# Mutating a minibinder against a Bacteroidota tetratricopeptide repeat protein

The target was a tetratricopeptide repeat domain protein from Bacteroidota, possibly a single domain of it: MRELQQRVEAFPEDPFWPHALGLELMSQERWEEAEAAFREALRRDPRHHPTHYQLGILYEKLGREAEAIAILREGMHLAEDARDLALLRDFRSKLVLYLGLDES

The starting design was a 94-residue minibinder: SEEEEKIREVEKFIEEAGKAIEEMEEKLEEIEEKGGEVDDEEIRRFLFEIFQTFFDVLEVYAKVKAEKNPDFEGLLKELYALLKRLARILKRLA

In silico complex, binder last:
Amino acid sequence: MRELQQRVEAFPEDPFWPHALGLELMSQERWEEAEAAFREALRRDPRHHPTHYQLGILYEKLGREAEAIAILREGMHLAEDARDLALLRDFRSKLVLYLGLDES
Amino acid sequence: SEEEEKIREVEKFIEEAGKAIEEMEEKLEEIEEKGGEVDDEEIRRFLFEIFQTFFDVLEVYAKVKAEKNPDFEGLLKELYALLKRLARILKRLA
């Protein structure tokens, strides 16, 4: 944990470190701190798609369905604004798994 | 009543979304007939269109589910069926 926090501070423009911190906080069930870390990752790079996905999972775990939908929709819109077909295809795969709709 | 108006509002949404999904299913068949001769810009726009509809249906589904009203069970089944059709389109478009 301390090492991740040091990396977040040492590399203030890189979304990777606050995203990684968010994942660690998730594993410790520190939900509010995880949300804050993921939000910092998106502040550094609004197009950091792994963070959009993880925030969606976090909000779903907390029963905050409106917020889960909003962050996933935001990630999808940003990929479209960038005209990034590969990211939209990746988002499709994750969304189907996230919602459990691939079972049929 | 307020409940009856909500049911009619959701039924209207389901009908409109169903028409949009039917058009998407037809477009998917056209793309499949071309065997990949559709350019990336057209695929991207189609994928985005499908996502927009998917999130619209999901939002209504979540709101109706939150009511926890047994009288809405039929609406939830219809909304979920729309989500499954959209997911199937997304899967085939790969």
């Amino acid at each position: 944990m301390r090492e991740l926090q040091q990396r977040v501070e040492a590399f203030p423009e890189d979304p990777f470190w606050p995203h990684a911190l968010g994942l660690e906080l998730m594993s410790q069930e520190r939900w509010e701190e995880a949300e804050a870390a993921f939000r910092e990752a998106l502040r550094r790079d609004p197009r950091h798609h792994p963070t959009h996905y993880q925030l969606g999972i976090l909000y779903e775990k907390l029963g905050r369905e409106a917020e889960a939908i909003a962050i996933l929709r935001e990630g999808m819109h940003l990929a479209e604004d960038a005209r990034d077909l590969a990211l939209l295809r990746d988002f499709r795969s994750k969304l189907v798994l996230y919602l459990g709709l691939d079972e049929s | 009543s307020e409940e009856e108006e909500k049911i009619r509002e959701v039924e209207k949404f389901i009908e409109e979304a169903g028409k949009a999904i039917e058009e998407m299913e037809e477009k998917l068949e056209e793309i499949e007939e071309k065997g990949g001769e559709v350019d990336d810009e057209e695929i991207r726009r189609f994928l985005f269109e499908i996502f927009q509809t998917f999130f619209d249906v999901l939002e209504v589904y979540a709101k109706v589910k939150a009511e926890k009203n047994p009288d809405f069970e039929g609406l939830l089944k219809e909304l979920y069926a729309l989500l499954k059709r959209l997911a199937r389109i997304l899967k085939r478009l790969a």

The site was mostly helical. It combined hydrophobic target residues, including I69, M76, L85, L88, L95 and L101, with charged ones, including E65, R73, E80 and R92. The binder laid its second helix along this surface, with further contacts from its third.

All structures and outcomes here were computed predictions, and none was measured. Each step was compared with the parent sequence, the best design up to that point, and its mutations were carried forward only where stated.

## Step 1: I43→M/R44→F/F51→L/L90→I

These four mutations were computed to be strongly unfavorable. Binder R44 had formed a salt bridge with target E80, whereas phenylalanine packed broadly in that area without a charge to pair. Leucine at binder position 51 no longer reached target F91 and L95, while binder M43 and I90 kept the old partners. Either loss may have contributed.

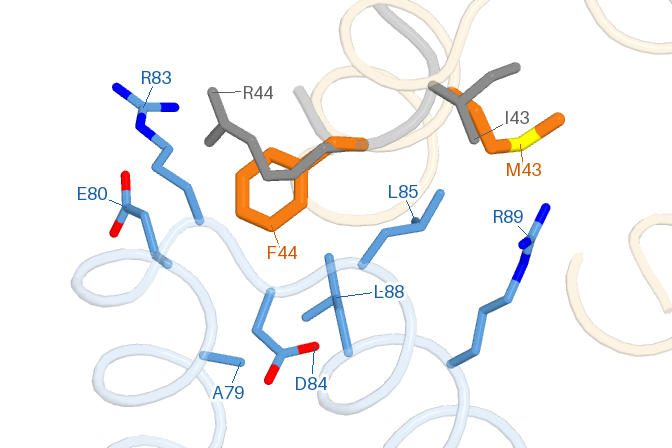
R44→F and I43→M are shown with old side chains in gray, new ones in orange, and target residues including E80, R83 and L85 in blue. Here and below, any dashes link polar atoms that lie close in one sampled model; the text counts only contacts that most of the models share.

## Step 2: A62→V

A62→V was computed to be roughly neutral, and the parent sequence stayed. The binder's alanine, on helix 2, rested against target E65. The larger valine also reached target I69, but this extra hydrophobic contact brought no evident benefit.

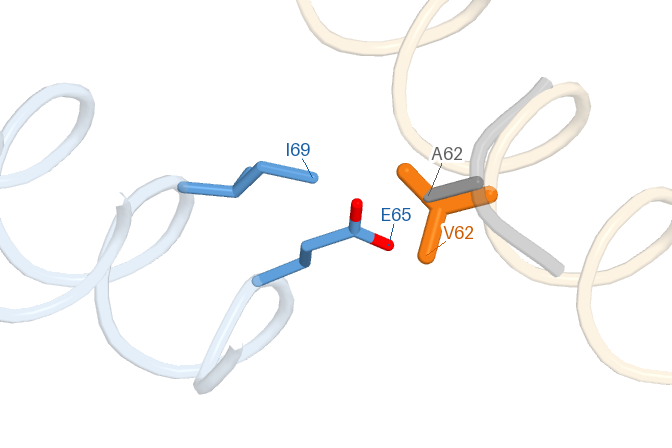
A62→V is shown beside target E65 and I69.

## Step 3: I43→S/F51→I/L58→Y/A62→M

This variant was expected to be a much weaker binder. Isoleucine at binder position 51 kept target M76 and R92 but lost L88, F91 and L95. Binder Y58 added a hydrogen bond to target E65, while S43 and M62 retained their neighbors. Thinner hydrophobic packing may have outweighed the new polar contact.

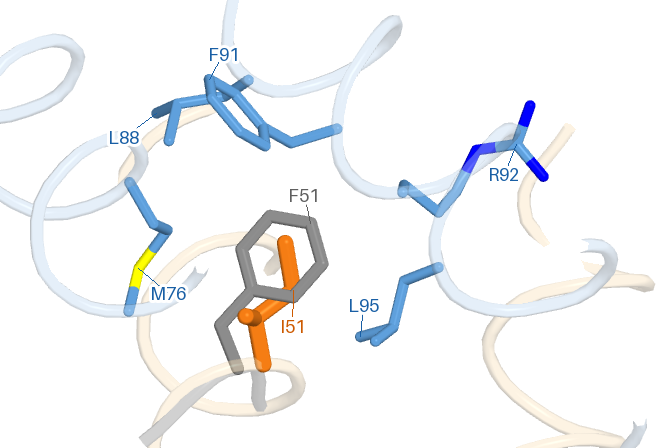
F51→I is shown among target M76, L88, F91, R92 and L95.

## Step 4: Y61→R

Y61→R was computed to be favorable and entered the parent sequence. Neither side chain at this helix 2 position made lasting contact with the target. However, binder K65, one turn along, gained a salt bridge with target E65. The benefit may therefore have been indirect, or may have reflected extra positive charge near acidic target residues.

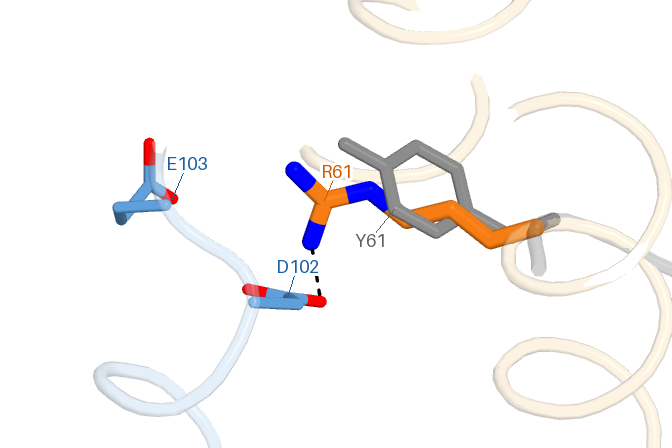
Y61→R is shown with target D102 and E103.

## Step 5: F51→L/F55→H/K65→R/L93→A

A much weaker binder was expected from this set. Binder L51 retained only target M76 from the broad patch that phenylalanine had covered. Binder H55 hydrogen-bonded to the backbone of target R73 and touched L95, but lost L72. A more polar ring plausibly suited this hydrophobic surface less well. Binder R65 preserved the salt bridge with target E65.

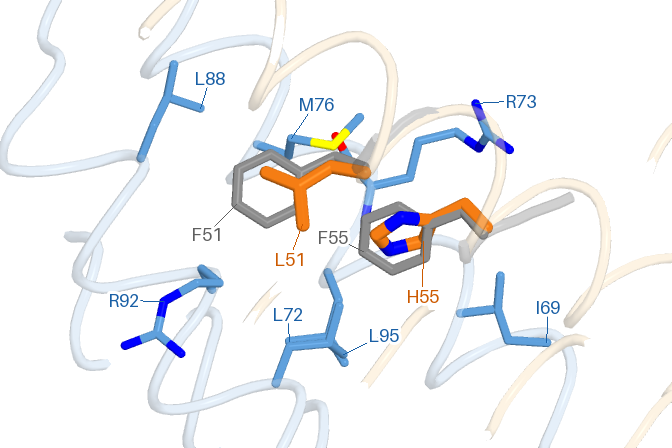
F55→H and F51→L appear with target L72, R73, M76, L88 and L95.

## Step 6: L47→Y/F48→M/F55→Y/K65→L

The combination was computed to be highly unfavorable. The variant could not be placed reliably on the target, so its contacts were unknown. In the parent sequence, binder L47, F48 and F55 had covered a surface including target L72, M76 and L88, and all three changed shape at once. Leucine also removed the charge that binder K65 had paired with target E65.

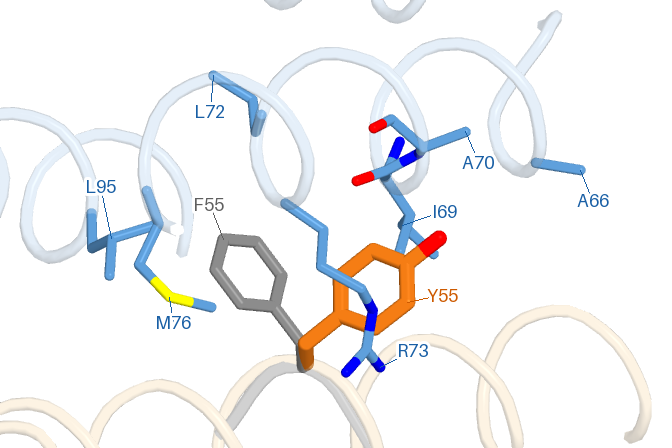
F55→Y, laid onto the parent's pose, appears with target L72, R73 and M76.

## Step 7: Q52→F/F55→M/L58→D/L90→Y

This design was expected to bind far more weakly, and its position on the target was uncertain. Binder Q52 had hydrogen-bonded to target R73 and H77, which a phenylalanine side chain could not do. Aspartate introduced a charge where binder L58 had met hydrophobic target I69. Both were plausible costs, judged only from the old contacts.

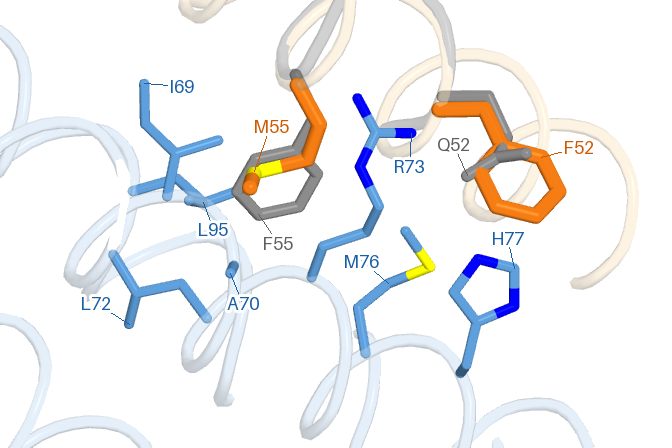
F55→M and Q52→F are overlaid on the parent's pose near target R73, M76 and H77.

## Step 8: L47→E/E59→Q/Y80→F/L93→E

Together, these mutations were computed to be very unfavorable. Binder position 47 traded packing against target L88 and R89 for a salt bridge with R92, and binder R44 and F51 also lost target L88. At binder position 59, the salt bridge with target R73 became a hydrogen bond. The new charge pair apparently could not compensate for these losses.

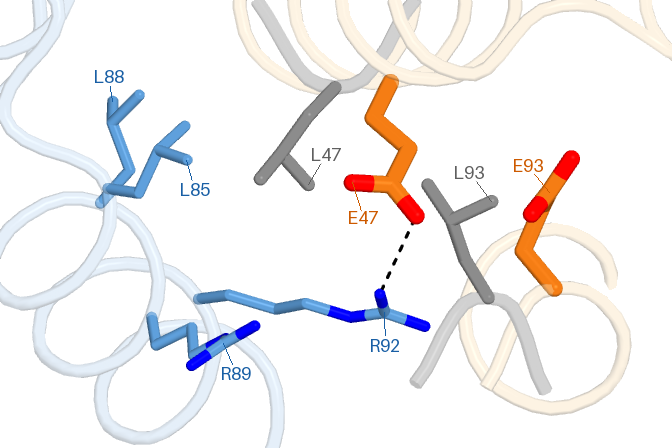
L47→E and L93→E are drawn with target L85, L88, R89 and R92.

## Step 9: D40→Y/R44→Y/L47→Q/L83→I

The resulting protein was expected to be a far weaker binder. Binder Y44 replaced the salt bridge to target E80 with a hydrogen bond to its backbone. Binder Y40 lost target L85, and the polar Q47 only grazed target L88. This end of helix 2 seemed to loosen, although binder I83 on helix 3 gained contact with target L101.

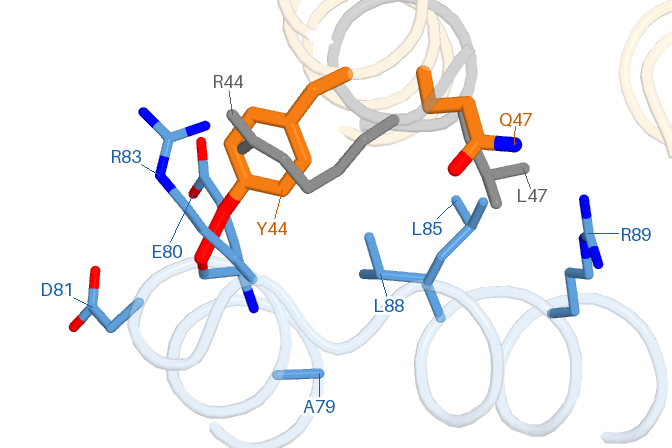
R44→Y and L47→Q are drawn with target E80, R83, L85 and L88.

## Step 10: L47→I/F51→V/K65→R/K91→R

The computed effect was strongly unfavorable. Binder I47 only brushed target L88 and its neighbors, and binder V51 held target M76 alone. Both side chains branch close to the backbone, which may have suited the helix and its packing poorly. Binder R91 also largely lost target V96, while R65 kept its salt bridge.

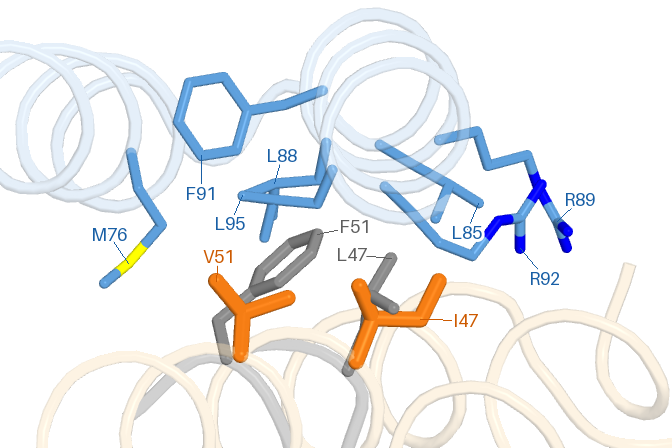
F51→V and L47→I are shown near target M76, L88, R89 and R92.

## Step 11: L47→I/F48→M/Q52→T/F55→L

Much weaker binding was expected here. Binder I47 again made only glancing contacts, M48 lost target H77, and the shorter T52 gave up the hydrogen bonds to target R73 and H77. Binder L55 still packed against target L72, R73 and M76. Several small losses along helix 2 may have added up.

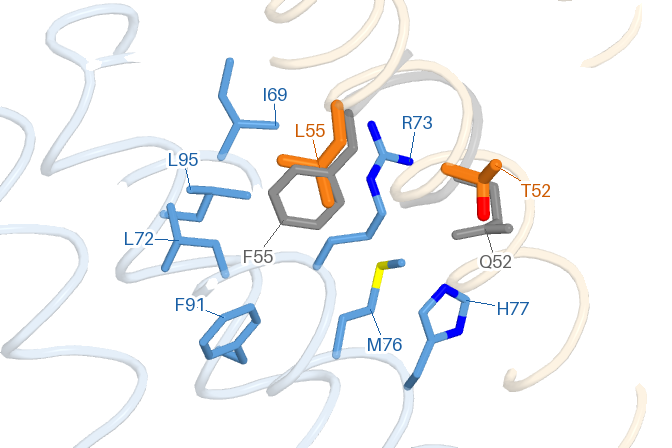
F55→L and Q52→T are shown near target L72, R73, M76 and H77.

## Step 12: F55→M/R61→W/A87→S/L90→I

This set was computed to be unfavorable by a wide margin. Methionine at binder position 55 exchanged target M76 for I69, and binder W61 skimmed target E65 without the charge introduced in step 4. On helix 3, binder S87 gained target L101, and I90 moved from target R92 to V96. The lost ring and the lost charge were both possible causes.

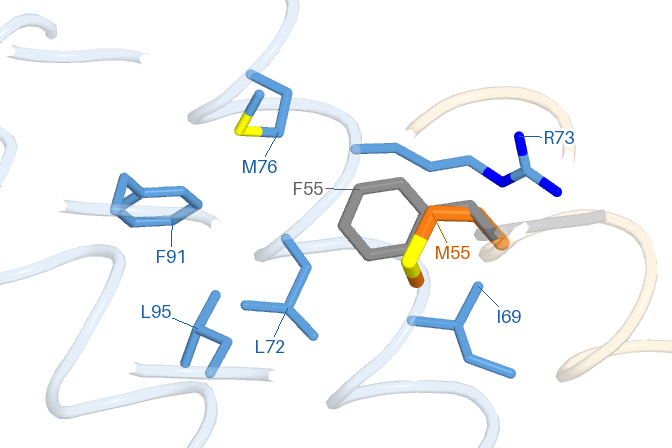
F55→M appears among target I69, L72, R73 and M76.

## Step 13: D40→P/E59→D/R61→K/L83→Q

These changes were expected to give a much weaker binder. Aspartate kept the charge of binder E59 but, one carbon shorter, lost the salt bridge with target R73, suggesting that reach mattered. Binder P40 scarcely met target L85, and binder F54 lost target L95. Binder K61 and Q83 made only marginal contacts.

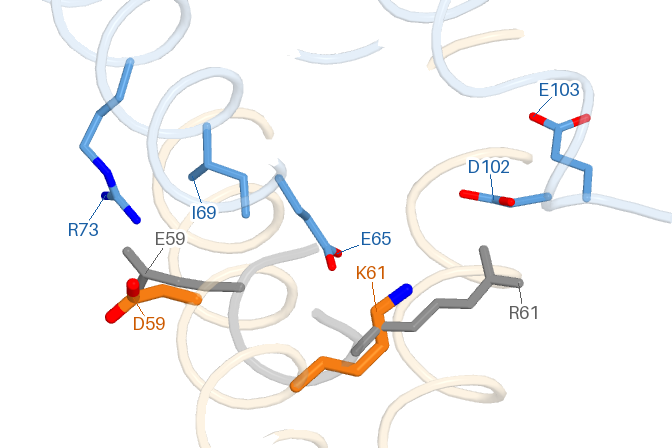
E59→D and R61→K appear with target E65, I69 and R73.

## Step 14: R44→N/F51→Y/F55→M/K91→Q

The four mutations were computed to be highly unfavorable. Short, neutral asparagine at binder position 44 lost the salt bridge with target E80, and binder Q91 withdrew from target V96. Binder Y51 and M55 preserved most of the old packing, so the clearest losses lay away from those central positions.

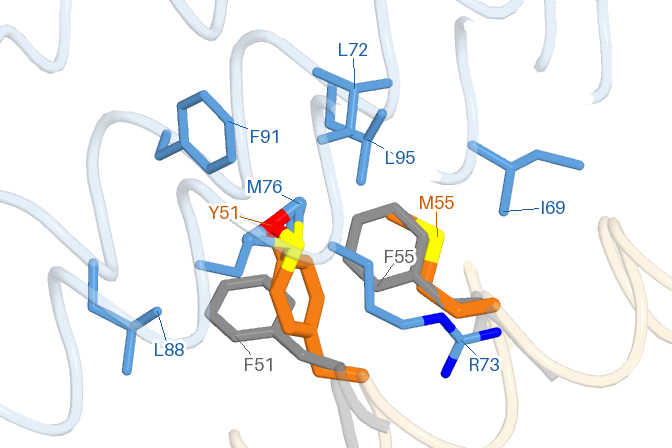
F51→Y and F55→M are drawn among target L72, M76, L88, F91 and L95.

## Step 15: G36→P/Q52→E/K68→R/L93→I

This variant was expected to be a stronger binder and became the parent sequence. Binder E52 kept the hydrogen bond to target H77 and formed a salt bridge with target R73, plausibly because glutamate offered glutamine's reach with a complementary charge. Near the binder's C-terminus, I93 gained a backbone hydrogen bond with target R92. Binder loop residues P36 and R68 had no stable target contacts. No single mutation could be credited.

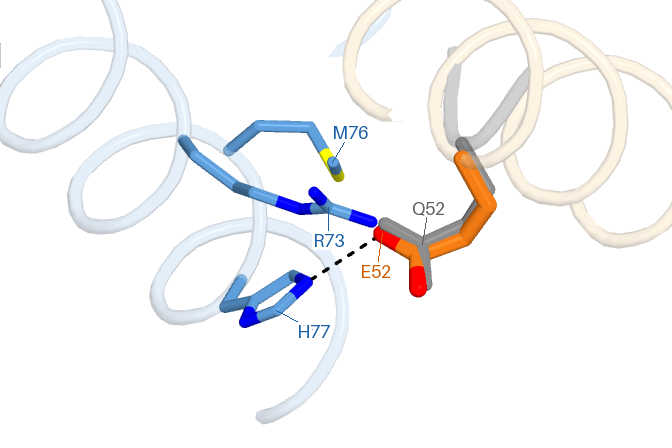
Q52→E is drawn beside target R73, M76 and H77.

## Step 16: E41→L/R44→H/F55→L/K65→I

A strongly unfavorable effect was computed, and no dependable bound arrangement emerged. The mutations removed the side chains of binder R44 and K65, which had paired with target E80 and E65 at opposite ends of the site. They also removed the binder's F55 ring between them. Losing these together may have left helix 2 poorly anchored.

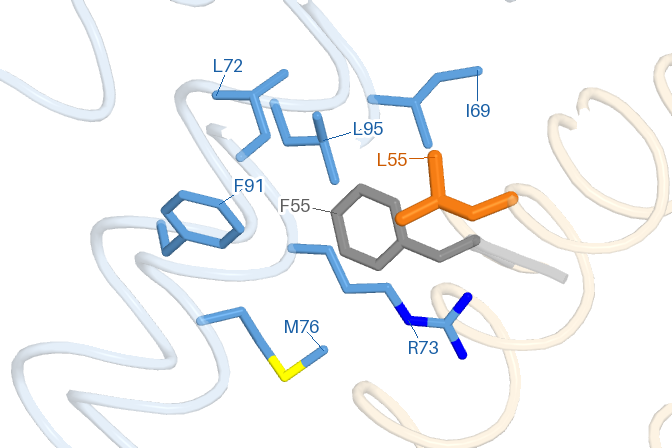
F55→L is superimposed on the parent's pose with target L72, M76, F91 and L95.

## Step 17: F51→S/F54→L/A62→V/N69→S

This combination was computed to be favorable, and all four mutations were carried forward. The contacts did not explain the gain. Binder S51 kept only target M76 from phenylalanine's broad patch, while binder L54 retained target L95 and exchanged L101 for L99. Binder V62, roughly neutral alone in step 2, stayed against target E65, and loop residue S69 had no lasting target contact. The F51 ring was thus dispensable in this setting, a warning against blaming it for earlier losses.

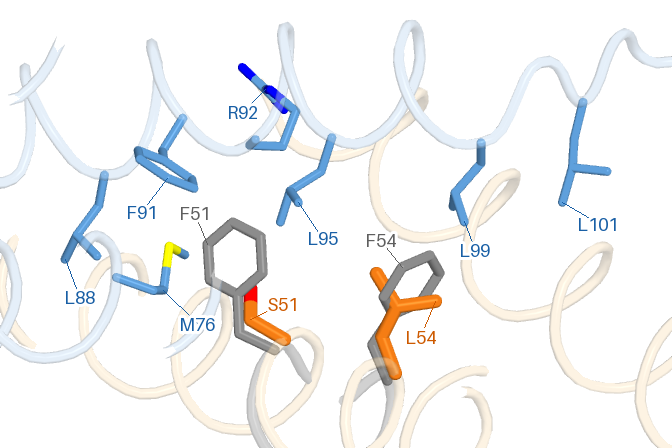
F51→S and F54→L are shown with target M76, L95, L99 and L101.

## Step 18: K65→R/E78→Q/A87→V/A94→P

Binding was expected to be about unchanged, so the parent sequence was retained. Binder R65 maintained the salt bridge with target E65, and P94 kept the backbone hydrogen bond with target R89. Binder V87 shifted from target L101 to L99, while Q78 stayed off the interface. Similar contacts were consistent with the similar outcome.

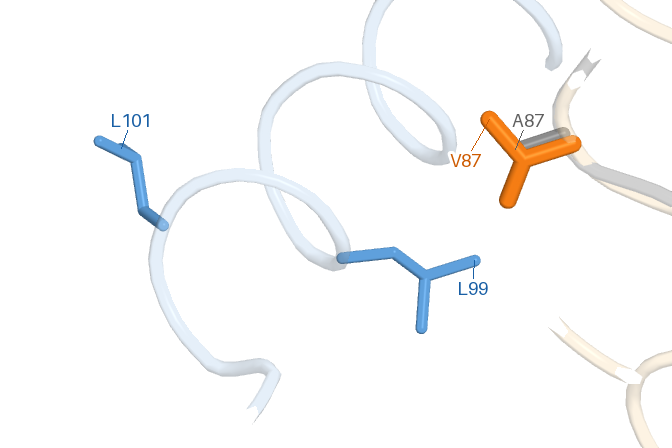
A87→V is shown next to target L99 and L101.

## Step 19: R44→M/L47→Y/F55→Y/K65→F

The variant was expected to be a far weaker binder and had no reliable placement on the target. Binder M44 and F65 could not form the old salt bridges with target E80 and E65. Tyrosines added bulk and hydroxyl groups where binder L47 and F55 had packed against target L88 and M76, respectively, possibly spoiling the fit.

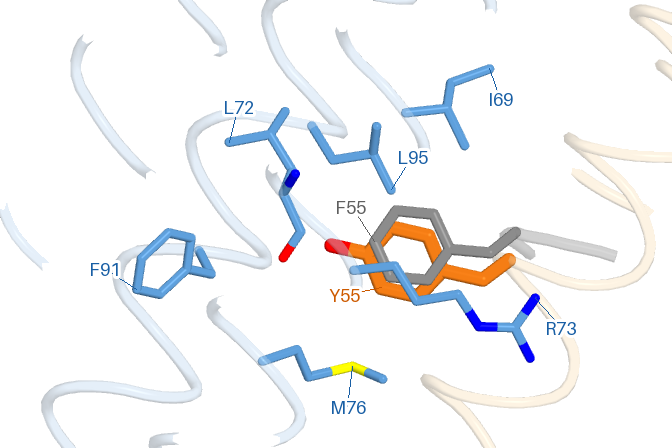
F55→Y, placed on the parent's pose, appears among target L72, R73, M76 and L95.

## The final design

The best design came from step 17 and carried G36→P/F51→S/Q52→E/F54→L/Y61→R/A62→V/K68→R/N69→S/L93→I. It was expected to be a much stronger binder than the start, and its interface was predicted with confidence.

Its sequence was: SEEEEKIREVEKFIEEAGKAIEEMEEKLEEIEEKGPEVDDEEIRRFLFEISETLFDVLEVRVKVKAERSPDFEGLLKELYALLKRLARILKRIA

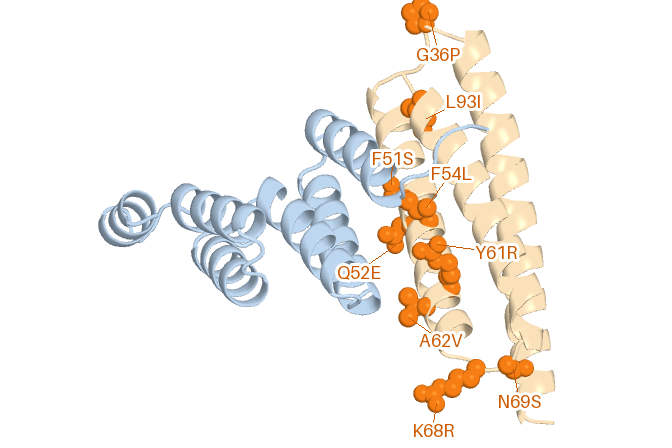
The final complex is shown with the target in pale blue, the binder in pale orange, and side chains that differ from the start as orange spheres.

## What this target wants from a binder

The predictions favored a largely hydrophobic face on helix 2: binder L47 against target L88, F48 and F55 around target M76, and L54 and L58 across target L95, L99 and I69. Every variant that replaced binder L47 or F55 fared much worse, even with similar side chains, though neither was changed alone. Binder position 51 accepted a small serine alongside F54→L/A62→V/N69→S.

They also favored long, complementary charged side chains around that face. Binder R44 paired with target E80, and binder E52 and E59 joined D56 around target R73. In the final complex, binder R61 and K65 both paired with target E65, and arginine could also serve at binder position 65. Helix 3 and the binder's tail added packing against target V96 and L101 and backbone hydrogen bonds with target R89 and R92.

On the evidence of combined mutations, the predictions argued against replacing binder R44, shortening or neutralizing E59, putting hydrophobic residues at position 65, or introducing polar groups at positions 47 and 55.